The target is a DUF433 domain-containing protein from Pseudomonadota.

Target sequence: MTDWTTCAAVERNPRKISGAWAFTGTRVPVYALFENLESGATVSDFLEWYPEVQDWQVMAVLKHEAEYFKTPDGE

Starting nanobody, numbered sequentially along the chain: EVQLVESGGGLVQAGGSLRLSCAASGFTSNFLIMGWYRQAPGKQRVVVASILINDITEYPDSVKGRFTISRDNAKNTVYLQMNSLKPEDTAVYYCAKFSLSRDGKKHWGQGTQVTVSS

Computed backbone of the complex, before any changes:
Amino acid sequence: MTDWTTCAAVERNPRKISGAWAFTGTRVPVYALFENLESGATVSDFLEWYPEVQDWQVMAVLKHEAEYFKTPDGE
Amino acid sequence: EVQLVESGGGLVQAGGSLRLSCAASGFTSNFLIMGWYRQAPGKQRVVVASILINDITEYPDSVKGRFTISRDNAKNTVYLQMNSLKPEDTAVYYCAKFSLSRDGKKHWGQGTQVTVSS
Repeated sequence: MTDWTTCAAVERNPRKISGAWAFTGTRVPVYALFENLESGATVSDFLEWYPEVQDWQVMAVLKHEAEYFKTPDGE
Repeated sequence: EVQLVESGGGLVQAGGSLRLSCAASGFTSNFLIMGWYRQAPGKQRVVVASILINDITEYPDSVKGRFTISRDNAKNTVYLQMNSLKPEDTAVYYCAKFSLSRDGKKHWGQGTQVTVSS
């Protein structure tokens, strides 16, 4: 799974959202972005629905995932 | 349920070009990332191109400027255009799809052989 500890756009608070990774300064979990995009929503749709999340945060999350993708699956 | 089928591989002379295709079939949803990997004999499988759902593309230096990944959403197909091919590009090329909202794993195709002769 992706290691979010090096991504500045997200944070984790054990007392919120069951400790899930969320966009920094919001209560919007990162998995909400992925679920919406994979259901057919656009990034623009997501930003409209979650106005507390900023465009740079979404771009940073997507780029962070692209770096994780480059690693091979475990043997 | 999702199947990835690669095509377009073959034998080509150094300096030549090939275009690989990766068609997704079955129940398909938007992907977070798709890409191409290759595995040469005796070596590890390595990424040579990736494309994100927002169309950002990335390439390692070894192929940058020579390989181009693209997609056709209407056909659920991702392409790899390979130009200026070299013998060291000889490998089995695999298409892969990654989605965190489902099972969190990469899904692989069967692979297509690319052989570049000198």

Every structure and binding outcome below is a computer prediction, and none has been measured.

## Round 1: S99K

The first substitution puts lysine in place of Ser99 in the binder's CDR3. The starting design cannot be placed reliably on the target, so the serine has no assignable partners. The change is predicted to be neutral. The variant's placement is just as uncertain, and the starting design remains the parent, the best design so far on which each round builds.

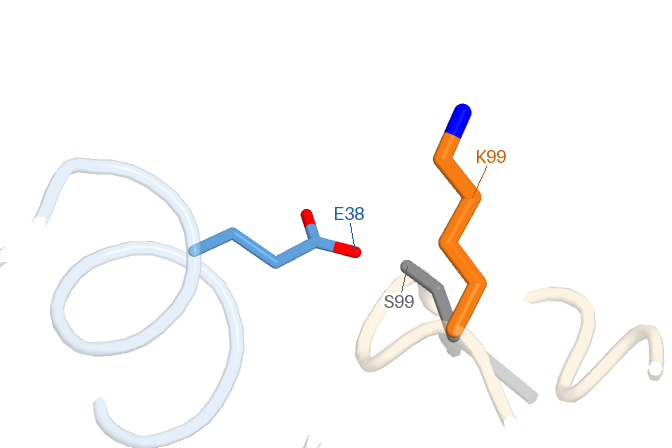
Binder S99K near target Glu38, with the old side chain in gray, the new one in orange and the target in blue. Only one of the repeated predictions is pictured each time, with dashes for its possible hydrogen bonds; only those that persist from model to model count as bonds in the text.

## Round 2: N30M and S99K

The same lysine is now paired with N30M, which swaps a polar CDR1 amide for a flexible hydrophobic side chain. Neither original residue has known contacts. The pair ranks about level with the parent and is not kept. There is still no dependable model of the complex to interpret.

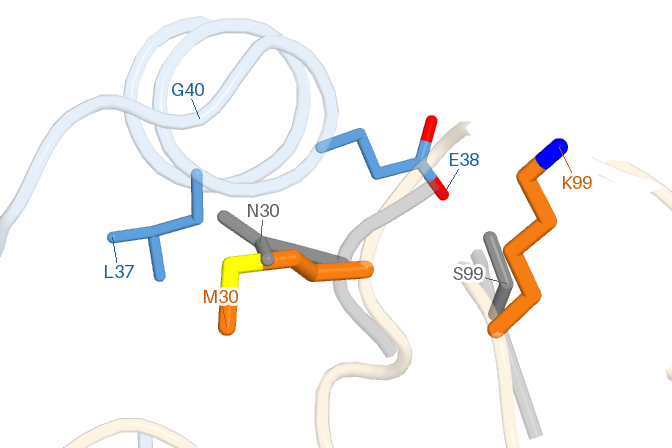
Binder N30M and S99K, with target Leu37, Glu38 and Gly40.

## Round 3: K106F

Binder Lys106 in CDR3, whose partners are also undefined, trades its positive charge for an aromatic ring. The variant comes out behind in the prediction, so lysine stays. With neither design docked convincingly, contacts cannot explain the drop.

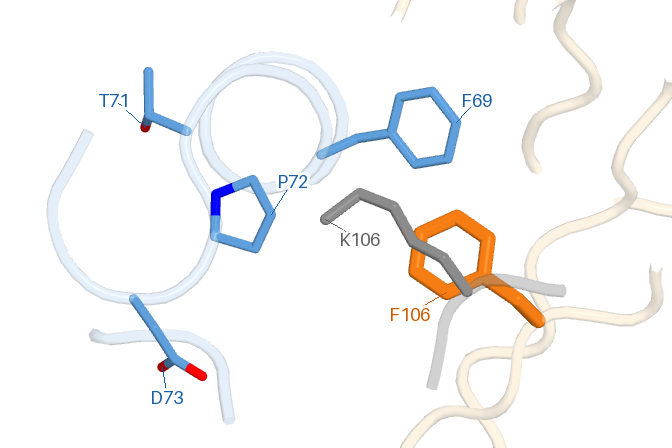
Binder K106F, with target Phe69, Thr71, Pro72 and Asp73.

## Round 4: F98R and R102Y

Two CDR3 residues without established contacts change in opposite directions: aromatic Phe98 becomes arginine, and charged Arg102 becomes tyrosine. The predicted effect is strongly positive, and this variant becomes the parent.

The complex now has a well-defined arrangement. Binder Arg98 forms a salt bridge with target Glu65 and lies against Phe69, one helical turn along. Binder Tyr102 nestles among target Met1, Trp4, Val30, Tyr31 and Phe34, and hydrogen bonds to Trp4. Arginine plausibly suits its site by offering both a charge for the acid and a long stem for the ring, while tyrosine suits a largely aromatic patch with a polar partner. This round cannot divide the credit between them.

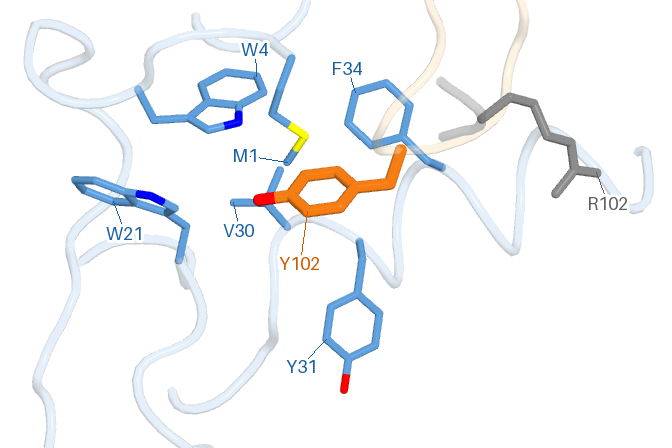
Binder R102Y with the two designs superimposed, among target Met1, Trp4, Trp21, Val30, Tyr31 and Phe34.

## Round 5: R98T and S101R

Threonine replaces binder Arg98, the partner of target Glu65 and Phe69. Arginine goes in at CDR3 Ser101, which only grazes target Phe34 and Glu38. The variant ranks far lower and is dropped.

It no longer docks reliably. Losing the salt bridge is a likely cause, and an arginine three positions away evidently does not compensate, though it may also do harm of its own.

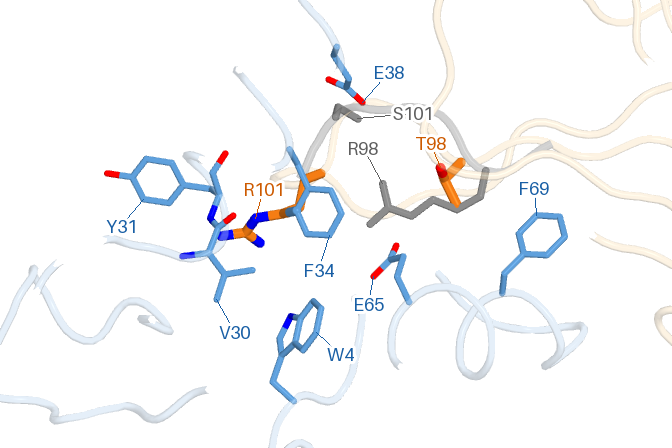
Binder R98T and S101R, with target residues including Phe34, Glu38, Glu65 and Phe69.

## Round 6: L32D, A96F and S101L

In the parent, CDR1 Leu32 rests on target Phe34 and Glu65, CDR3 Ala96 touches target Phe69, and binder Ser101 skims target Phe34 and Glu38. They become aspartate, phenylalanine and leucine, respectively. Together these are predicted to be highly deleterious.

No trustworthy placement remains. An aspartate beside target Glu65 could be repelled, and either enlarged side chain could crowd the interface, but the three effects cannot be separated.

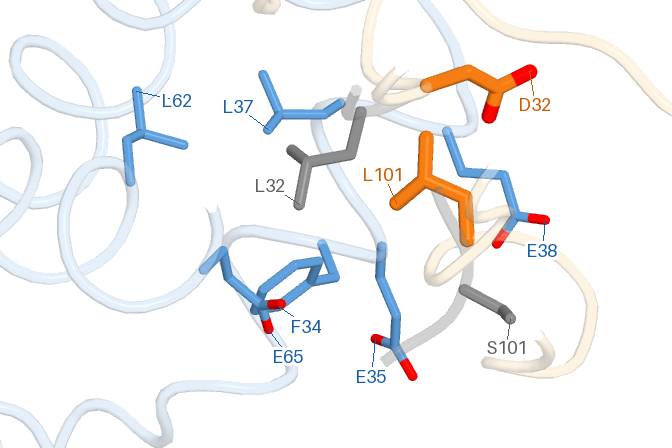
Binder S101L and L32D overlaid on the parent's pose, with target Phe34, Glu35, Leu37, Glu38, Leu62 and Glu65.

## Round 7: G35Y and Y102F

Binder Gly35 in CDR1, just within reach of target Phe69, gains a tyrosine side chain. Binder Tyr102, which sits in the aromatic patch and hydrogen bonds to target Trp4, loses its hydroxyl. The result is far inferior by the score, and the parent stands.

The variant's position on the target is uncertain. There may be no room for a ring where glycine was, the hydrogen bond may matter, or both.

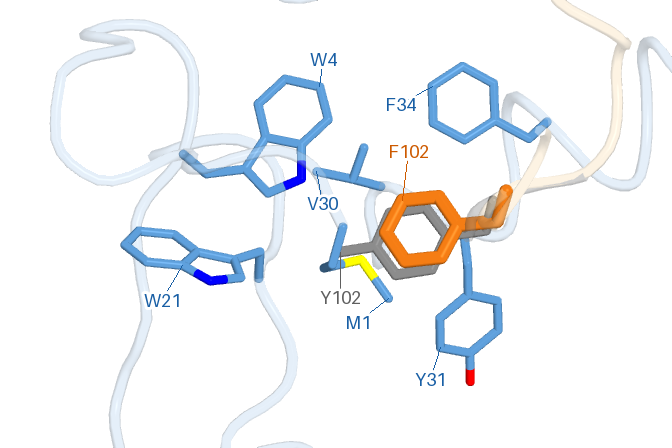
Binder Y102F, with target Met1, Trp4, Trp21, Val30, Tyr31 and Phe34.

## Round 8: I33V

Binder Ile33 in CDR1 spans target Glu65, Ala66 and Phe69, and valine shortens it by one carbon. This variant ranks lower, so isoleucine is retained.

Of those three target residues, valine reaches only Phe69. Binder Tyr102 also loses contact with target Met1. The extra carbon probably helps fill the space against the helix, which shows how even a conservative substitution can have a cost.

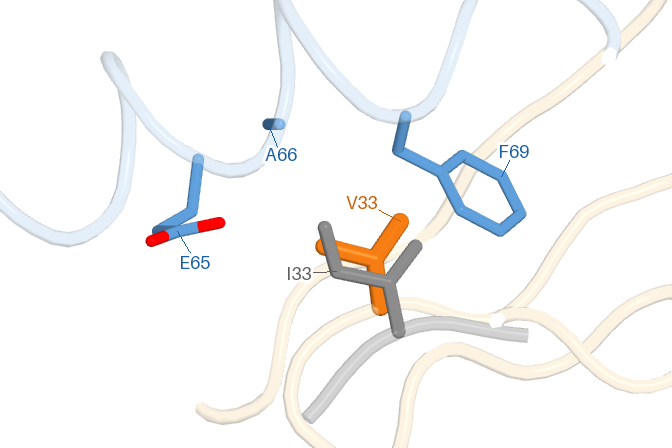
Binder I33V, with target Glu65, Ala66 and Phe69.

## Round 9: M34E

Glutamate replaces the binder's Met34, a CDR1 residue in only marginal contact with target Phe69. The substitution is predicted to be beneficial and is carried into the new parent.

The glutamate makes the same glancing contact and gains no partner, so the contacts do not explain the improvement. An indirect effect on the loop's shape is one possibility.

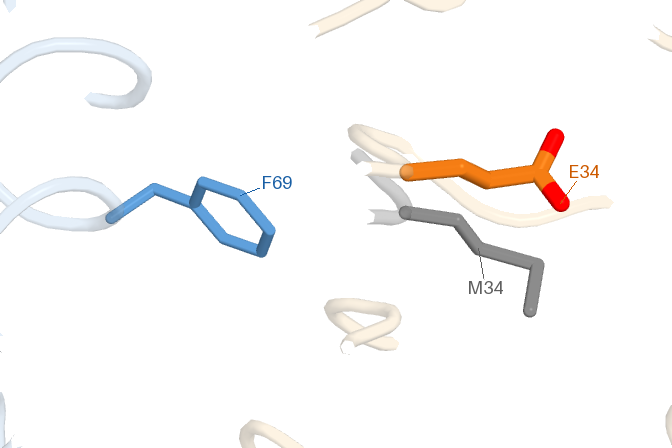
Binder M34E beside target Phe69.

## Round 10: R98L

Binder Arg98 now changes alone, with leucine replacing the side chain that pairs with target Glu65 and leans on Phe69. The variant falls far behind in the prediction.

Leucine still meets target Phe69 and adds Tyr68, but cannot form the salt bridge. Elsewhere, binder Leu32 exchanges target Phe34 for Leu62, binder Leu52 leaves target Ala66, and binder Trp108 leaves target Pro72. Hydrophobic contact alone appears to be a poor replacement for the charge pair.

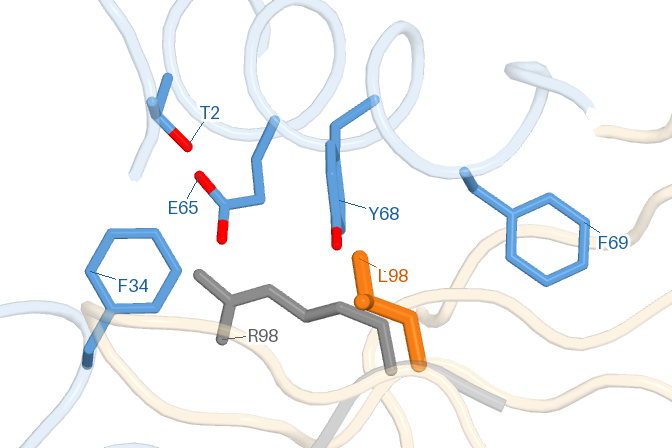
Binder R98L, with target Thr2, Phe34, Glu65, Tyr68 and Phe69.

## Round 11: A96D

Binder Ala96, whose methyl group sits against target Phe69, becomes aspartate. The predicted effect is strongly negative, and the parent is unchanged.

Aspartate touches the same ring, so the problem is probably chemical. A carboxylate pressed against a nonpolar surface gives up water without receiving a charge partner in return.

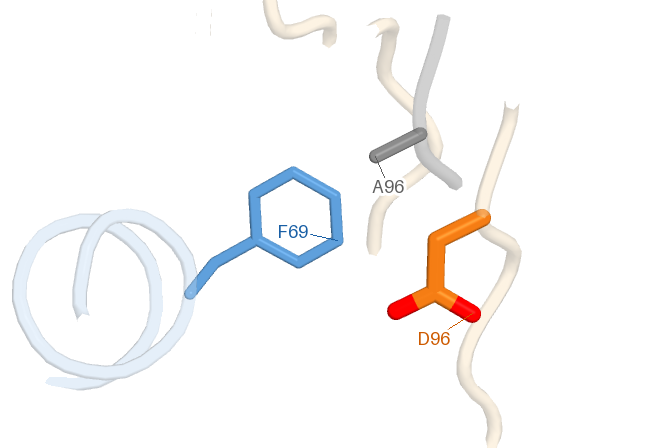
Binder A96D beside target Phe69.

## Round 12: S50M, A96V and D103E

Binder Ser50 in CDR2 and Ala96 both contact target Phe69, and they grow into methionine and valine. CDR3 Asp103, which touches target Met1, lengthens to glutamate. The combination comes out ahead in the prediction and becomes the parent.

Binder Met50 covers target Ala66, Phe69 and Lys70. Binder Val96 stays on Phe69, and framework Val47 now joins it there. Binder Glu103 has no persistent partner, and binder Trp108 loses target Pro72. Fuller hydrophobic enclosure of Phe69 is a reasonable explanation, although none of the three substitutions is tested alone.

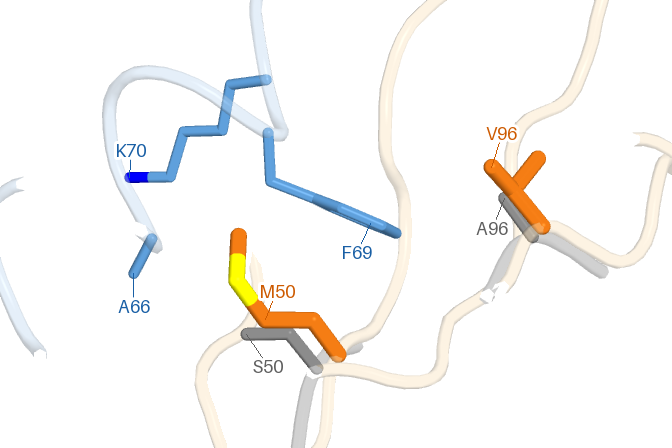
Binder S50M and A96V, with target Ala66, Phe69 and Lys70.

## Round 13: S101F

Binder Ser101, lightly brushing target Phe34 and Glu38, becomes phenylalanine. This ranks far below the parent.

The new residue lies against target Glu38 and makes a backbone hydrogen bond to it. Binder Asn30 also engages Glu38, and binder Arg98 reaches target Tyr68. However, binder Leu100 loses target Leu37 and Glu38, and binder Tyr102 loses its hydrogen bond to target Trp4. The bulky ring seems to rearrange CDR3, gaining contacts at the expense of more useful ones.

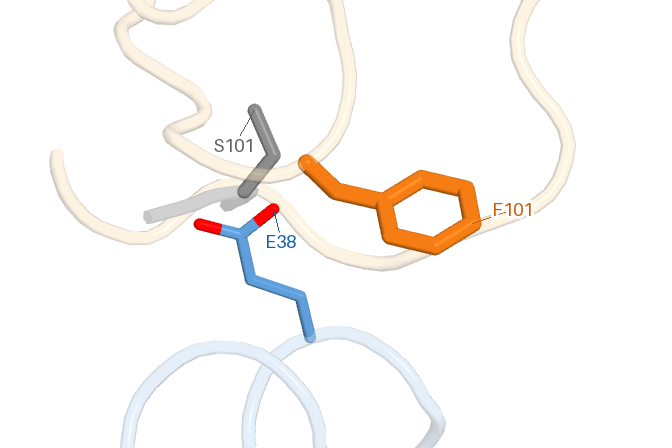
Binder S101F beside target Glu38.

## Round 14: I33H

Histidine takes the place of binder Ile33 against target Glu65, Ala66 and Phe69. The substitution is predicted to be severely deleterious.

Histidine keeps all three neighbours and adds hydrogen bonds to the backbone of target Leu62 and Ala66. Meanwhile, binder Val47 comes off target Phe69, and binder Leu52 comes off target Ala66. A flat, polar ring probably fits less well than isoleucine and disturbs the surrounding packing.

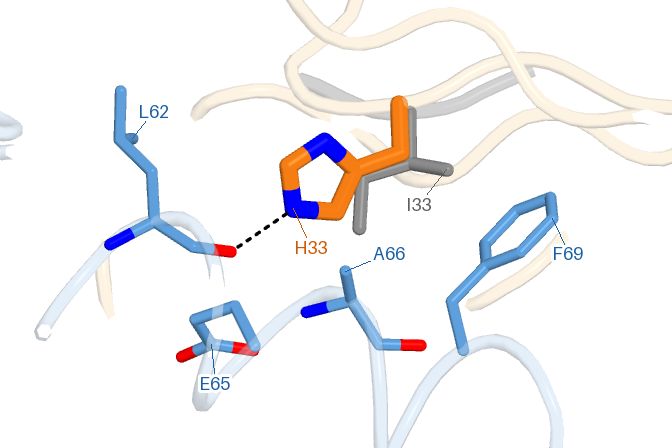
Binder I33H, with target Leu62, Glu65, Ala66 and Phe69.

## Round 15: E34D

Binder Glu34, at the very edge of target Phe69, is shortened to aspartate with its charge intact. The predicted effect is neutral, and the parent keeps glutamate.

Aspartate has no lasting target contact. Binder Tyr102 picks up target Met1, while binder Ile33 loses target Ala66. Since the two acids rank alike, direct contact from this position probably matters little.

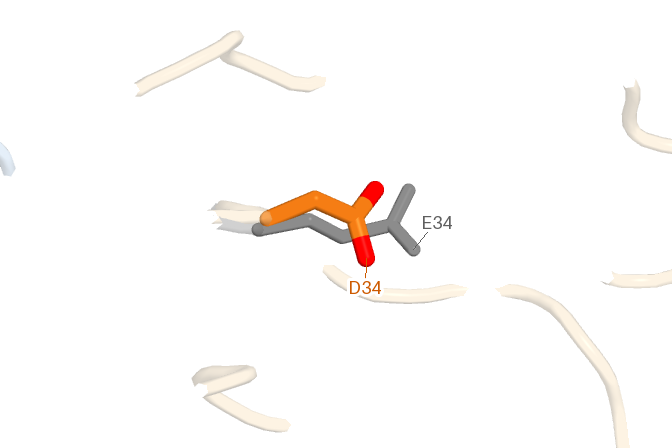
Binder E34D, with no target residue near enough to draw.

## Round 16: R98D and Y102F

This round reverses the charge of binder Arg98, the salt bridge partner of target Glu65. It also removes the hydroxyl from binder Tyr102, which hydrogen bonds to target Trp4. By the score, the variant is greatly inferior.

Binder Asp98 still touches target Phe69 but puts a negative charge near Glu65. Binder Phe102 keeps the packing on target Trp4, Val30, Tyr31 and Phe34 without the hydrogen bond. Binder Lys106 shifts a hydrogen bond from the backbone of target Phe69 to that of Tyr68, and binder Leu52 loses target Ala66. Given round 10, the change at 98 could be enough to explain the fall, which leaves the hydroxyl's own value unresolved.

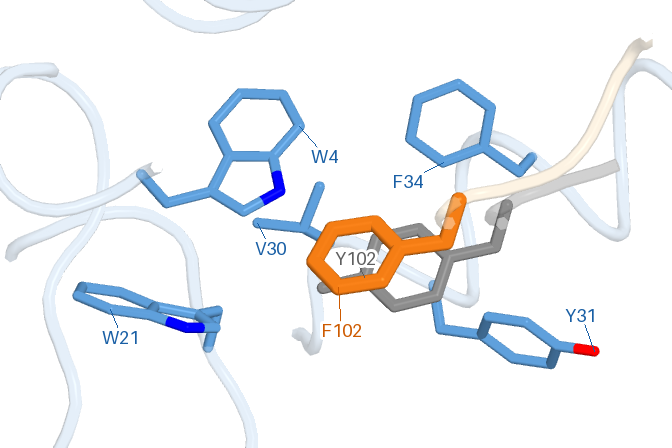
Binder Y102F, with target Trp4, Trp21, Val30, Tyr31 and Phe34.

## Round 17: L32Y, I33V and R98N

Binder Leu32, Ile33 and Arg98 all contact target Glu65, with the first also touching Phe34 and the other two Phe69. They become tyrosine, valine and asparagine. The trio comes out far behind in the prediction.

Binder Tyr32 hydrogen bonds to the backbone of target Phe34 and lies along Phe34, Leu37 and Glu38. Binder Val33 holds target Glu65 and Phe69 but not Ala66, and binder Asn98 keeps only Phe69. Binder Lys106 gains a hydrogen bond to the backbone of target Tyr68, while binder Leu100 and Tyr102 lose target Leu37 and Trp4, respectively. The missing salt bridge and the loosened CDR3 probably both contribute.

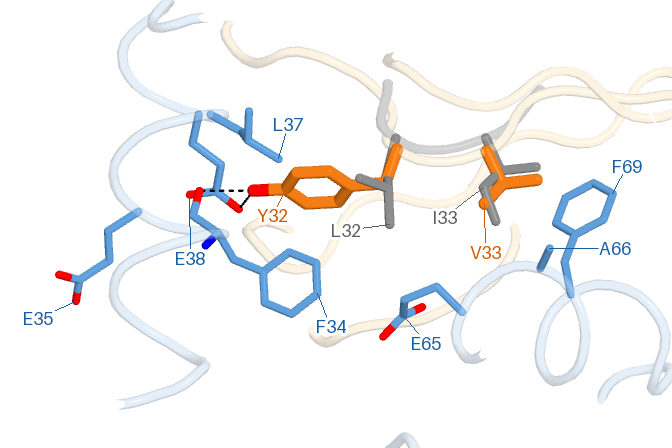
Binder L32Y and I33V, with target residues including Phe34, Leu37, Glu38, Glu65 and Phe69.

## Round 18: Y102S

Serine replaces binder Tyr102, keeping a hydroxyl but removing the ring that sits among target Trp4, Val30, Tyr31 and Phe34. The predicted effect is large and negative.

Serine makes no stable contact with the target, and no other contacts change. That points to the tyrosine side chain itself as an anchor, with serine apparently too short to reach the patch.

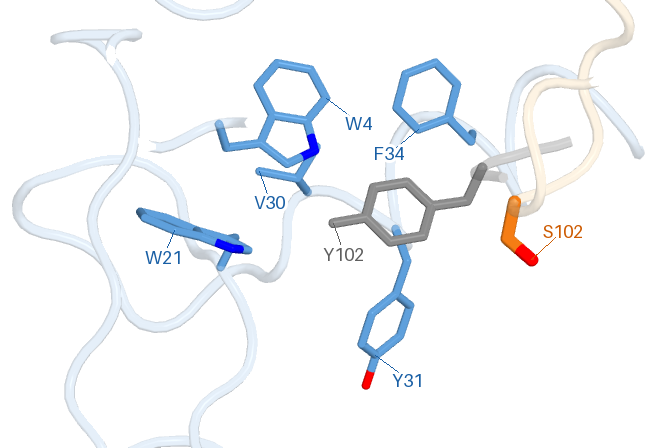
Binder Y102S, with target Trp4, Trp21, Val30, Tyr31 and Phe34.

## Round 19: N54S, R98Q and L100Y

Binder Asn54 in CDR2 touches target Leu62, binder Arg98 engages target Glu65 and Phe69, and CDR3 Leu100 rests on target Leu37 and Glu38. They become serine, glutamine and tyrosine. The variant ranks much lower and is not kept.

Binder Ser54 scarcely reaches target Val43 and Leu62. Binder Gln98 contacts target Tyr68 and Phe69 but offers Glu65 only a neutral hydrogen bond. Binder Tyr100 moves onto target Tyr31, Phe34 and Glu35, and both it and binder Asn30 make backbone hydrogen bonds to target Glu38. Binder Tyr102 loses target Trp4 and Val30. The new tyrosine may be displacing the existing one, compounding the loss of the charge pair.

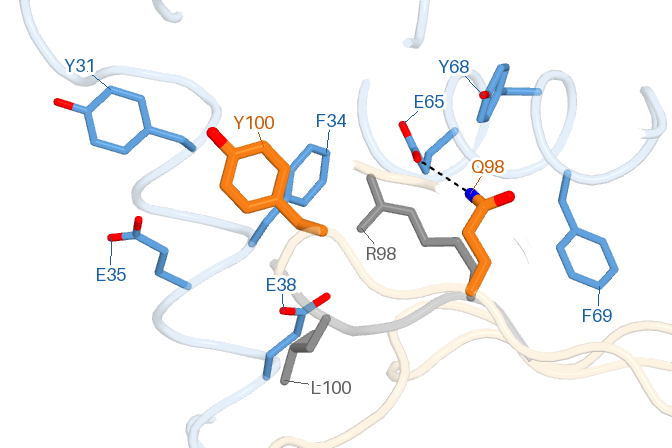
Binder L100Y and R98Q with the designs superimposed, near target Tyr31, Phe34, Glu35, Glu38, Glu65, Tyr68 and Phe69.

## What the predictions favor

The best design overall is the round 12 variant, which carries M34E, S50M, A96V, F98R, R102Y and D103E. It ranks far above the start and has a confidently modelled interface.

Final sequence: EVQLVESGGGLVQAGGSLRLSCAASGFTSNFLIEGWYRQAPGKQRVVVAMILINDITEYPDSVKGRFTISRDNAKNTVYLQMNSLKPEDTAVYYCVKRSLSYEGKKHWGQGTQVTVSS

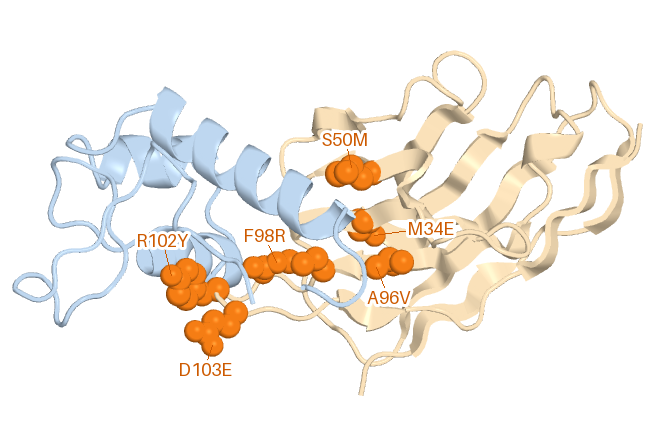
The final complex, with the target pale blue, the binder pale orange and side chains that differ from the start as orange spheres.

The predictions favor a binder that surrounds target Phe69 and its helix with well-fitted nonpolar side chains, here Ile33, Val47, Met50 and Val96. Binder Leu52 and Asn54 extend the contact to target Leu62. Polar contacts line the edge: binder Tyr37 and Lys106 hydrogen bond to the target backbone between Phe69 and Thr71, and binder Glu58 pairs with target Lys70, although it also sits near the like-charged Glu67.

Two CDR3 residues appear to act as anchors. Position 98 favors arginine, which serves both target Glu65 and Phe69, and every variant that replaces it ranks far lower. Position 102 favors tyrosine in the patch formed by target Trp4, Val30, Tyr31 and Phe34, with binder Leu32 and Leu100 covering the adjacent surface. Binder position 34 does about equally well with either acid, for reasons the contacts do not reveal.

The predictions argue against an acid at binder position 96, a shorter or polar residue at 33, bulk at 101 and a small residue at 102. Several poorly ranked variants gain hydrogen bonds, so a new contact is best judged by whether the salt bridge, the tyrosine anchor and the packing around target Phe69 survive alongside it.